Scientist: A proline in a loop near the start of the target, small nuclear ribonucleoprotein G, sits among side chains from neighboring strands of an 86-residue minibinder.

The target sequence is: MSKSGQPPDLKKYMDLKLMIKLNANRVVVGVLRGFDQFMNLVLDNTMEISGNERTEIGMVVIRGNSVAMIEALEPVAPRAQ

The starting binder is: SKILNVIIFLRKAKSNEIRREDIQLLKDHIEEAKEKPSDLRVEAEVEIVDDYGVETGMYKFDNVKKFIKYLRMLIRELEREIEENQ

Modelled complex:
Amino acid sequence: MSKSGQPPDLKKYMDLKLMIKLNANRVVVGVLRGFDQFMNLVLDNTMEISGNERTEIGMVVIRGNSVAMIEALEPVAPRAQ
Amino acid sequence: SKILNVIIFLRKAKSNEIRREDIQLLKDHIEEAKEKPSDLRVEAEVEIVDDYGVETGMYKFDNVKKFIKYLRMLIRELEREIEENQ
């Protein structure tokens, strides 16, 4: 299954803890509170991970063009058809 | 059974330097995936941004090894593009 021209649907990730890899090898972990069609994200309780260092950075907005990967750290509830 | 849900963004870009960054991202994903349970199912959305727009594919893998094989295939495609744009 594949589609062209549609961004990934983040509704199923709302309020879940996510690991997000950004450009320049930056990694953050936070709870998804909002998003838009350009993948700009609002994360809450966000922690930035750099090697062995972890820094709490609170609530942040992540620009969509800096997002390289999103991984759900909690179960994603399936939507019935 | 547990499912790993990921979204991967590749920025098929105007330069070989950005293609090399995507390759390193995929290599890092492979190393992380090797540490997951081997029978973990994977649902991956792959978004590719190129000069003409955004394309998204959705892929389901029965286990981590199949997911890793897919990531290696993406790496080889990027390597081929680097050769084509020398």
């Amino acid at each position: 299954m594949s589609k062209s021209g549609q961004p990934p649907d983040l509704k199923k990730y709302m309020d879940l803890k996510l690991m997000i890899k950004l450009n320049a090898n930056r990694v953050v972990v936070g709870v998804l509170r909002g998003f838009d069609q350009f993948m700009n994200l609002v994360l809450d309780n966000t922690m930035e991970i750099s090697g062995n260092e972890r820094t709490e950075i609170g609530m942040v907005v992540i620009r969509g063009n800096s997002v390289a990967m999103i991984e759900a750290l909690e179960p994603v509830a399936p939507r019935a058809q | 059974s547990k499912i790993l849900n990921v979204i991967i963004f590749l920025r098929k870009a105007k330069s070989n330097e950005i293609r090399r960054e995507d390759i390193q991202l995929l290599k890092d994903h492979i190393e992380e995936a090797k540490e997951k349970p081997s029978d973990l199912r994977v649902e991956a959305e792959v978004e590719i941004v190129d000069d003409y727009g955004v394309e998204t594919g959705m892929y389901k893998f029965d286990n981590v090894k199949k997911f890793i094989k897919y990531l290696r295939m993406l790496i080889r495609e990027l390597e081929r593009e680097i050769e084509e744009n020398q």

How do they fit together?

Colleague: All structures and binding outcomes here are computed predictions, not measurements. That proline is target P8. The binder's first strand pairs with a target strand, with backbone hydrogen bonds from binder N5, I7 and F9 to target A72, I70 and A68, respectively. The binder's first helix lies over target K21, A68 and M69. Each mutant is built on the incumbent, the best design so far, and compared with it.

Scientist: What does I to W at position 8 do? Binder I8, on the first strand, only grazes target A68 and M69.

Colleague: Computed binding goes down sharply, and no reliable bound arrangement emerges. Tryptophan may be too bulky for that space.

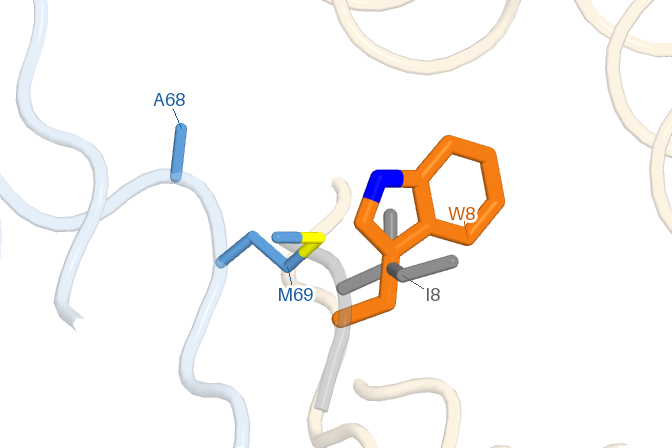
I to W at position 8 is shown near target A68 and M69, with the old side chain gray, the new one orange and target residues blue. Dashes in these pictures mark polar contacts in a single prediction; some don't hold up in repeat predictions, and the text doesn't count them.

Scientist: And F to W at position 9? Binder F9 nestles against target P8, M39, V67, A68 and I70.

Colleague: The calculation strongly disfavors it and cannot place the binder with confidence. This hydrophobic pocket probably fits a phenyl ring better than the larger indole.

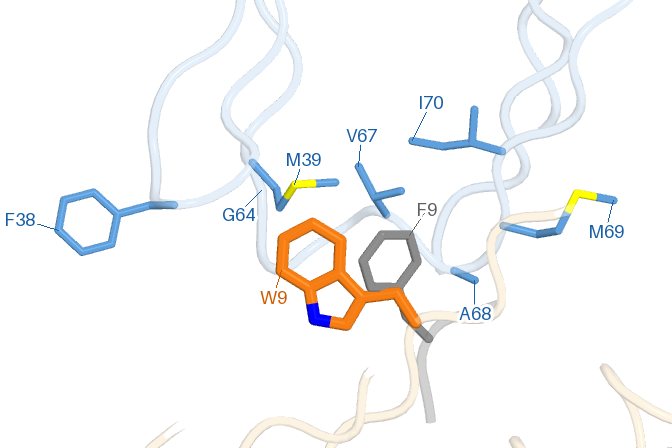
F to W at position 9 is laid onto the earlier design's pose, among target residues including M39, V67, A68 and I70.

Scientist: What about E to K at position 17 with E to Y at position 47? Binder E17, in the first helix, has no lasting target contact, while E47, on the second strand, rests on target P8.

Colleague: The pair is expected to enhance affinity, and both substitutions join the incumbent. Binder K17 has no steady partner, Y47 lies against target P8, and binder R11 now meets target N65. An aromatic ring plausibly suits proline better than a carboxylate does, though this mutant cannot separate the substitutions.

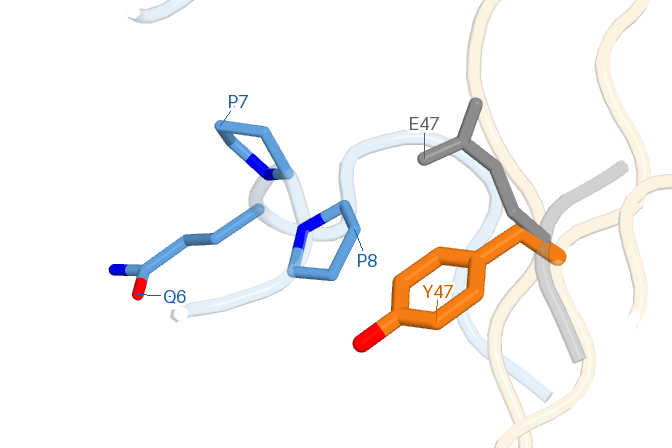
E to Y at position 47 is shown beside target Q6, P7 and P8.

Scientist: How does I to T at position 3 fare? Binder I3 is on the first strand, without a steady target contact.

Colleague: Computed binding goes up, so T3 is carried forward. It makes no steady contact either, so the interface offers no explanation.

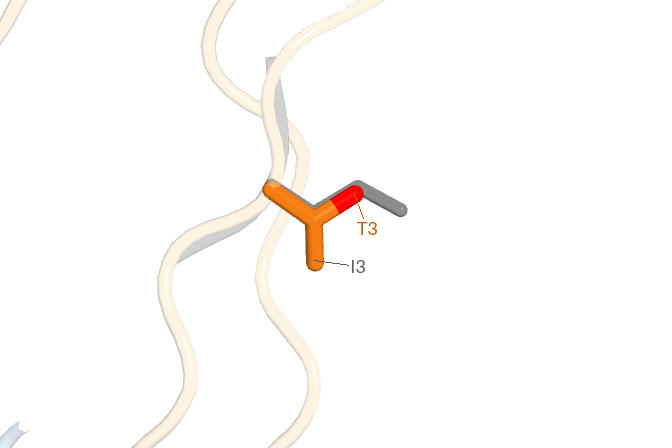
I to T at position 3 is shown with no target residue close enough to draw.

Scientist: Take N to Q at position 5 with I to V at position 7. Binder N5 touches target Y13 and V76, and binder I7 touches target P8, Y13 and I70.

Colleague: This mutant is expected to reduce affinity greatly. Binder Q5 keeps the same partners and the backbone bonds persist, but V7 no longer reaches target P8. The shorter side chain may leave a gap, although Q5 could also contribute.

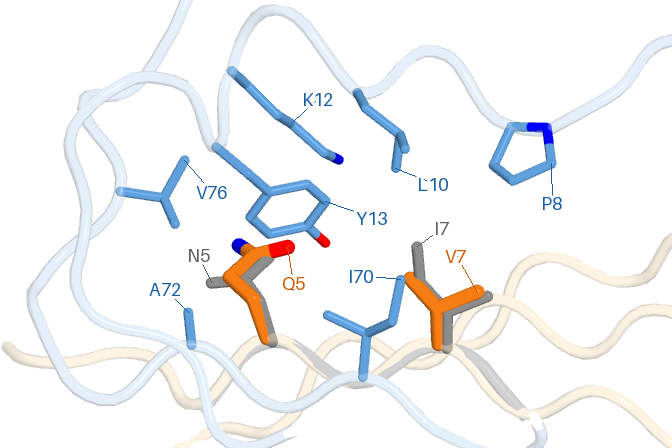
N to Q at position 5 and I to V at position 7 appear with target P8, Y13, I70 and V76.

Scientist: What of E to P at position 45 with Y to F at position 52? Binder E45, on the second strand, forms a salt bridge with target K12; binder Y52, in a loop, has no regular target partner.

Colleague: Computed binding falls steeply, leaving no trustworthy pose. Proline lacks both the charge and a backbone NH, so it may disrupt the strand as well as the bridge, but its effect is not isolated.

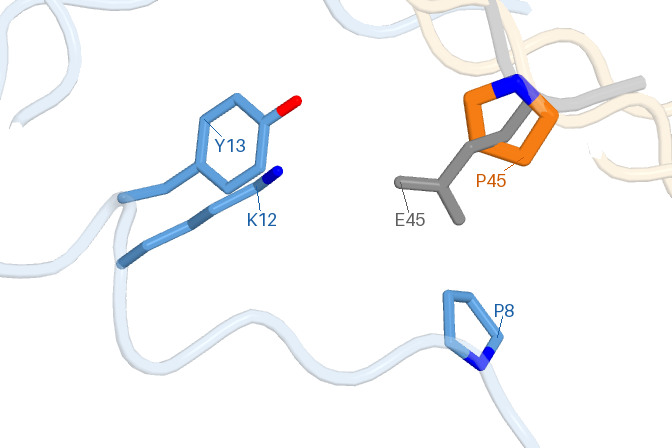
E to P at position 45 is shown near target P8, K12 and Y13.

Scientist: Suppose those same residues change differently: E to D at position 45, the partner of target K12, and Y to D at position 52.

Colleague: That is heavily disfavored by the calculation. Binder D45 bridges to target R79 instead, and binder D52 brushes target S2. Binder R11 loses target G64 and N65, while binder L25 gains target A68. Aspartate may be too short to hold the original bridge, though either substitution could be costly.

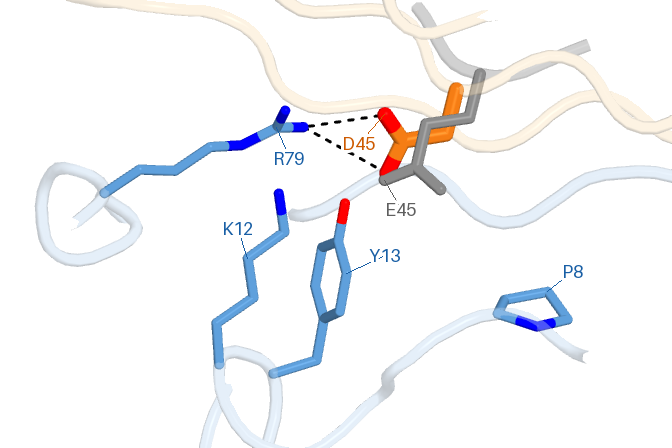
E to D at position 45 is shown with target P8, K12, Y13 and R79.

Scientist: How about N to Y at position 5 with H to R at position 29? Binder N5 lies against target Y13 and V76, and binder H29, in the first helix, against target M69.

Colleague: Computed binding goes down. Both new residues keep those contacts, and binder R29 adds a salt bridge to target E71. Again binder L25 gains target A68 and binder R11 loses target G64 and N65. An exposed bridge may earn too little to offset other costs of the pair.

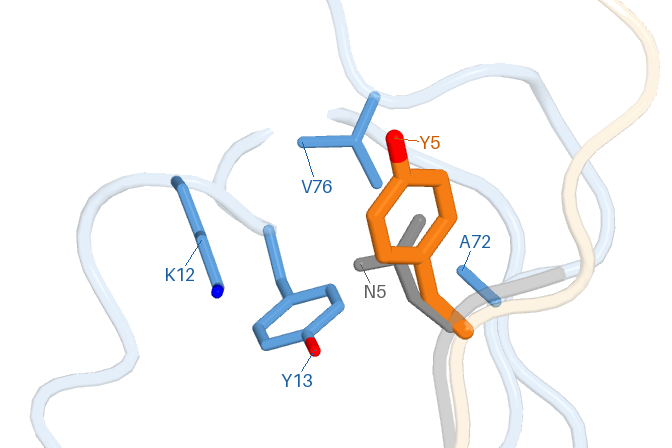
N to Y at position 5 is shown with target K12, Y13, A72 and V76.

Scientist: And F to R at position 9 with D to E at position 51? Binder F9 occupies the pocket by target P8 and M39; binder D51, in a loop, has no stable contact.

Colleague: The pair is expected to reduce affinity substantially, and the binder's placement becomes uncertain. Burying a charge among nonpolar residues is the likelier cause, though the loop substitution is not examined alone.

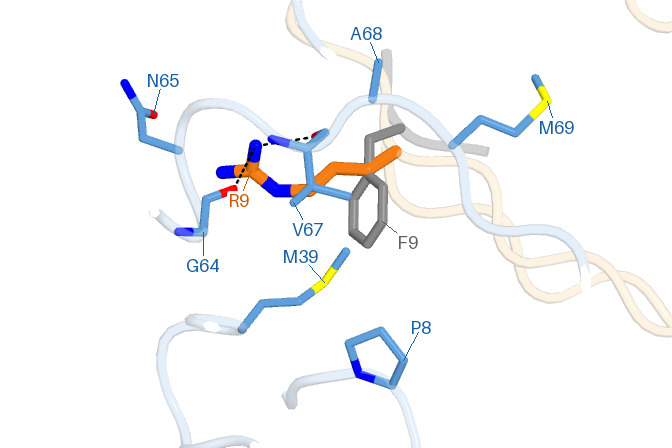
F to R at position 9 is shown among target residues including P8, M39, V67 and A68.

Scientist: What happens with Y to E at position 47 alone, replacing the ring on target P8 with the original residue?

Colleague: The calculation disfavors it. Binder E47 still touches target P8, as binder E45 now does, and binder L25 and T56 regain their starting contacts, while R11 loses target N65. Since binder K17 stays, this isolates a benefit from tyrosine, probably its broad face against the proline.

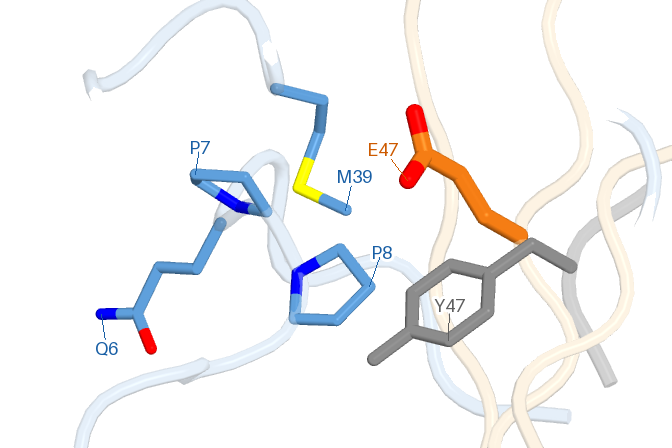
Y to E at position 47 is shown with target Q6, P7, P8 and M39.

Scientist: Consider I to N at position 7 with Y to D at position 52. Binder I7 sits among target P8, Y13 and I70; binder Y52 has no steady partner.

Colleague: Computed binding drops a long way, with no dependable pose. A polar amide probably suits that hydrophobic patch poorly, although position 52 may share the blame.

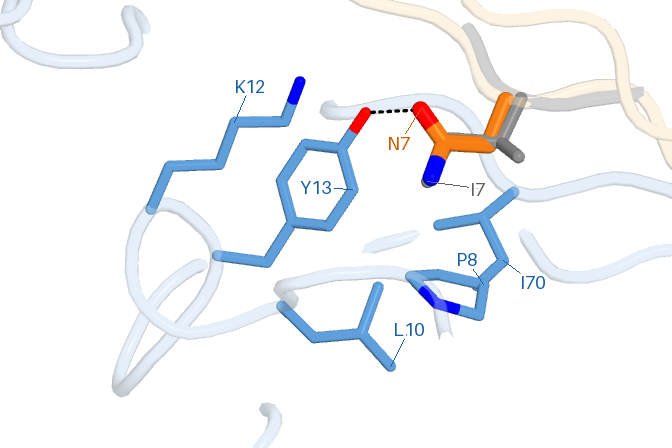
I to N at position 7 is shown with target P8, L10, K12, Y13 and I70.

Scientist: What about D to N at position 22? Binder D22, in the first helix, makes no consistent target contact.

Colleague: It is strongly disfavored by the calculation. Binder N22 makes none either, yet binder V6 loses target M69 and binder R11 loses target G64 and N65. The charge might help organize the binder, but the contacts do not explain so large an effect.

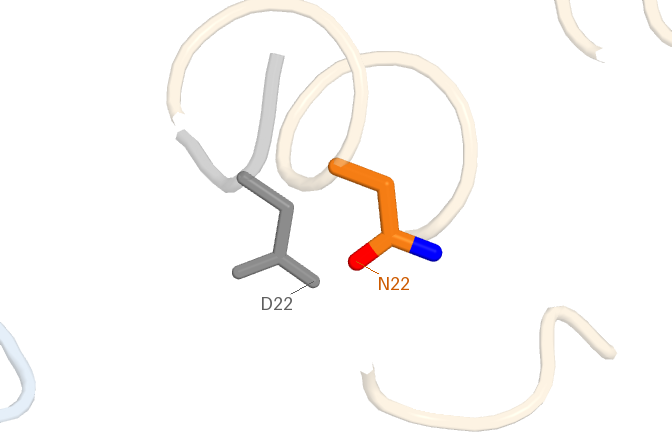
D to N at position 22 is shown with no target residue within drawing range.

Scientist: And Y to D at position 52 by itself, where the tyrosine has no lasting hold on the target?

Colleague: That is expected to reduce affinity. Binder D52 finds no steady partner and L25 gains target A68, so the reason is unclear. The loss is milder than in the double mutants containing it, suggesting that binder D45 and N7 carry costs of their own.

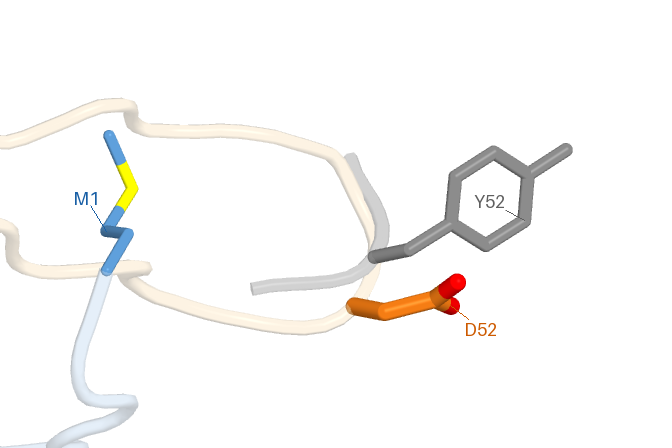
Y to D at position 52 is shown near target M1.

Scientist: How does Y to Q at position 47 compare with the ring resting on target P8?

Colleague: Computed binding goes down. Binder Q47 touches target P8 and hydrogen bonds to the backbone of target Q6, while binder E45 trades its bridge with target K12 for contact with P8. The new hydrogen bond apparently cannot make up for the ring and the bridge.

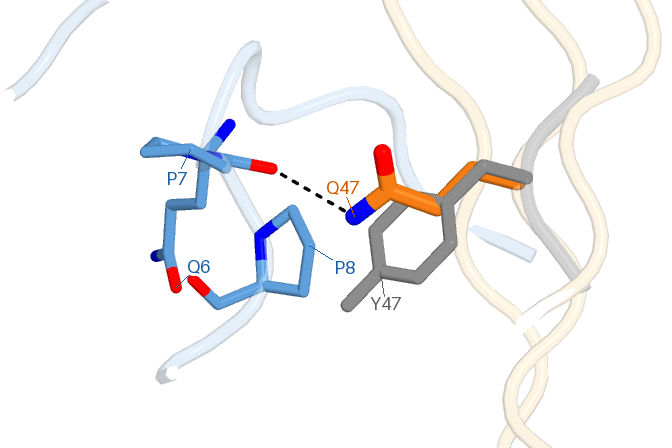
Y to Q at position 47 is shown beside target Q6, P7 and P8.

Scientist: Take Y to E at position 47 with K to E at position 60. Binder Y47 covers target P8, while binder K60, on the third strand, has no persistent contact.

Colleague: The calculation disfavors this by a wide margin. Binder E47 stays on target P8 and binder E60 has no steady partner, but R11 loses target G64, N65 and V67. The drop exceeds that for E47 alone, so the charge reversal probably adds an indirect penalty.

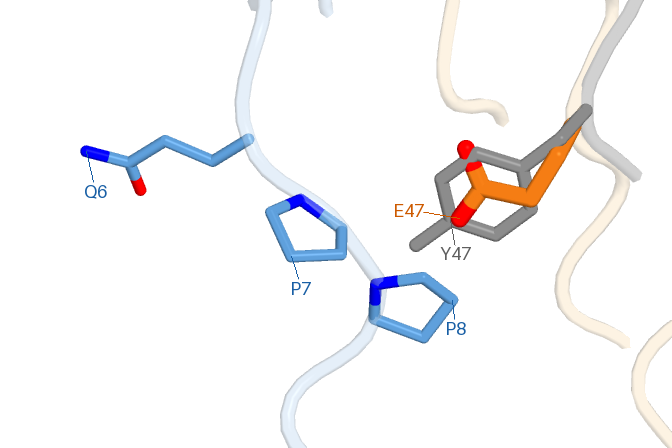
Y to E at position 47 is shown beside target Q6, P7 and P8.

Scientist: What of I to Y at position 7 with H to W at position 29? Binder I7 contacts target P8, Y13 and I70, and binder H29 contacts target M69.

Colleague: Computed binding declines sharply. Binder Y7 adds target L10, and binder W29 adds target K21 and a hydrogen bond to E71. Binder E32 is no longer close to the like charge of target E71, but binder F9 loses target V67. The larger rings may distort the fit despite touching more, and neither can be singled out.

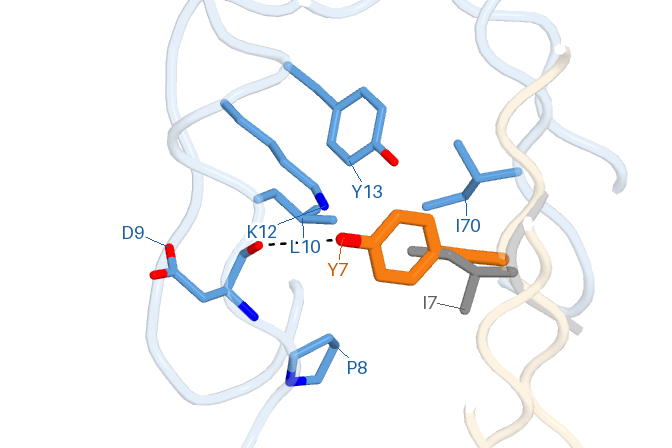
I to Y at position 7 is shown among target residues including P8, L10, Y13 and I70.

Scientist: And M to Q at position 58 with F to Y at position 67? Binder M58 is on the third strand and F67 in the second helix, neither in steady contact with the target.

Colleague: The pair is favored by the calculation and enters the incumbent. Neither new residue holds the target. Binder L25 gains target A68 and binder R11 loses target G64 and N65, but disfavored mutants show those shifts too, so the gain is unexplained.

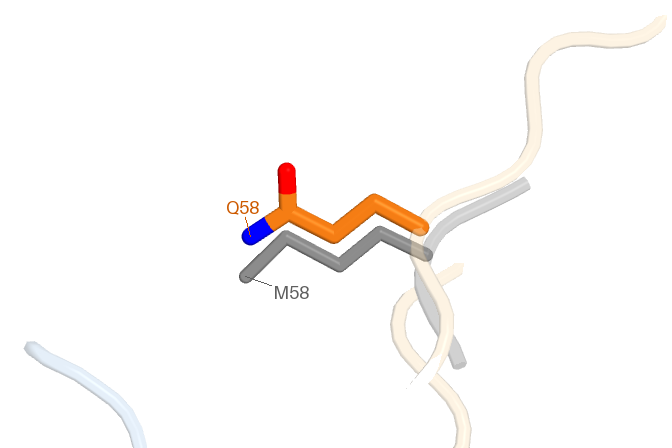
M to Q at position 58 is shown with no target residue near enough to draw.

Scientist: Which design comes out best overall?

Colleague: That incumbent, whose predicted binding is far better than the starting design's, with a confidently modelled interface. It carries T3, K17, Y47, Q58 and Y67.

Its sequence is: SKTLNVIIFLRKAKSNKIRREDIQLLKDHIEEAKEKPSDLRVEAEVYIVDDYGVETGQYKFDNVKKYIKYLRMLIRELEREIEENQ

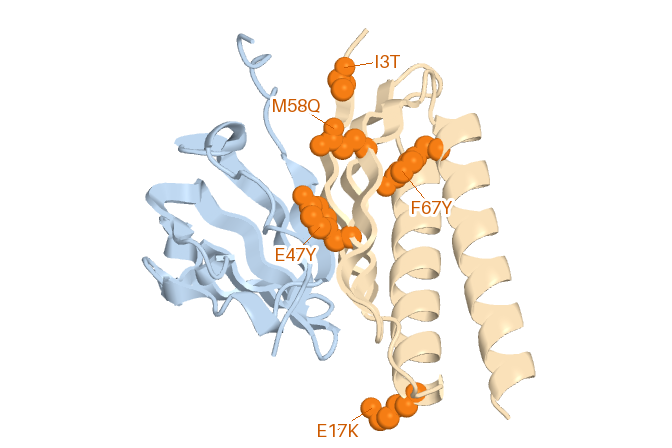
The whole final complex is shown with the target pale blue, the binder pale orange and side chains that differ from the start as orange spheres.

Scientist: So what does this target want from a binder?

Colleague: The predictions favor a strand paired with target A68, I70 and A72, bearing closely fitted hydrophobic side chains: isoleucine at binder position 7 and phenylalanine at 9. They favor tyrosine at 47 against target P8, and mutants that replace binder N5, H29 or E45 all lose ground, though only in paired substitutions. In the best model, binder L25 and H29 cover target M69, while binder E45, E32 and K36 form salt bridges with target K12, K21 and E71, respectively.

The calculation argues against extra bulk at binder position 9 and glutamate or glutamine at 47. With the weaker evidence of double mutants, it also argues against a charge at 9 and smaller, larger or polar residues at 7. Away from the direct contacts, it favors binder T3, the Q58 and Y67 pair, and keeping D22 and Y52.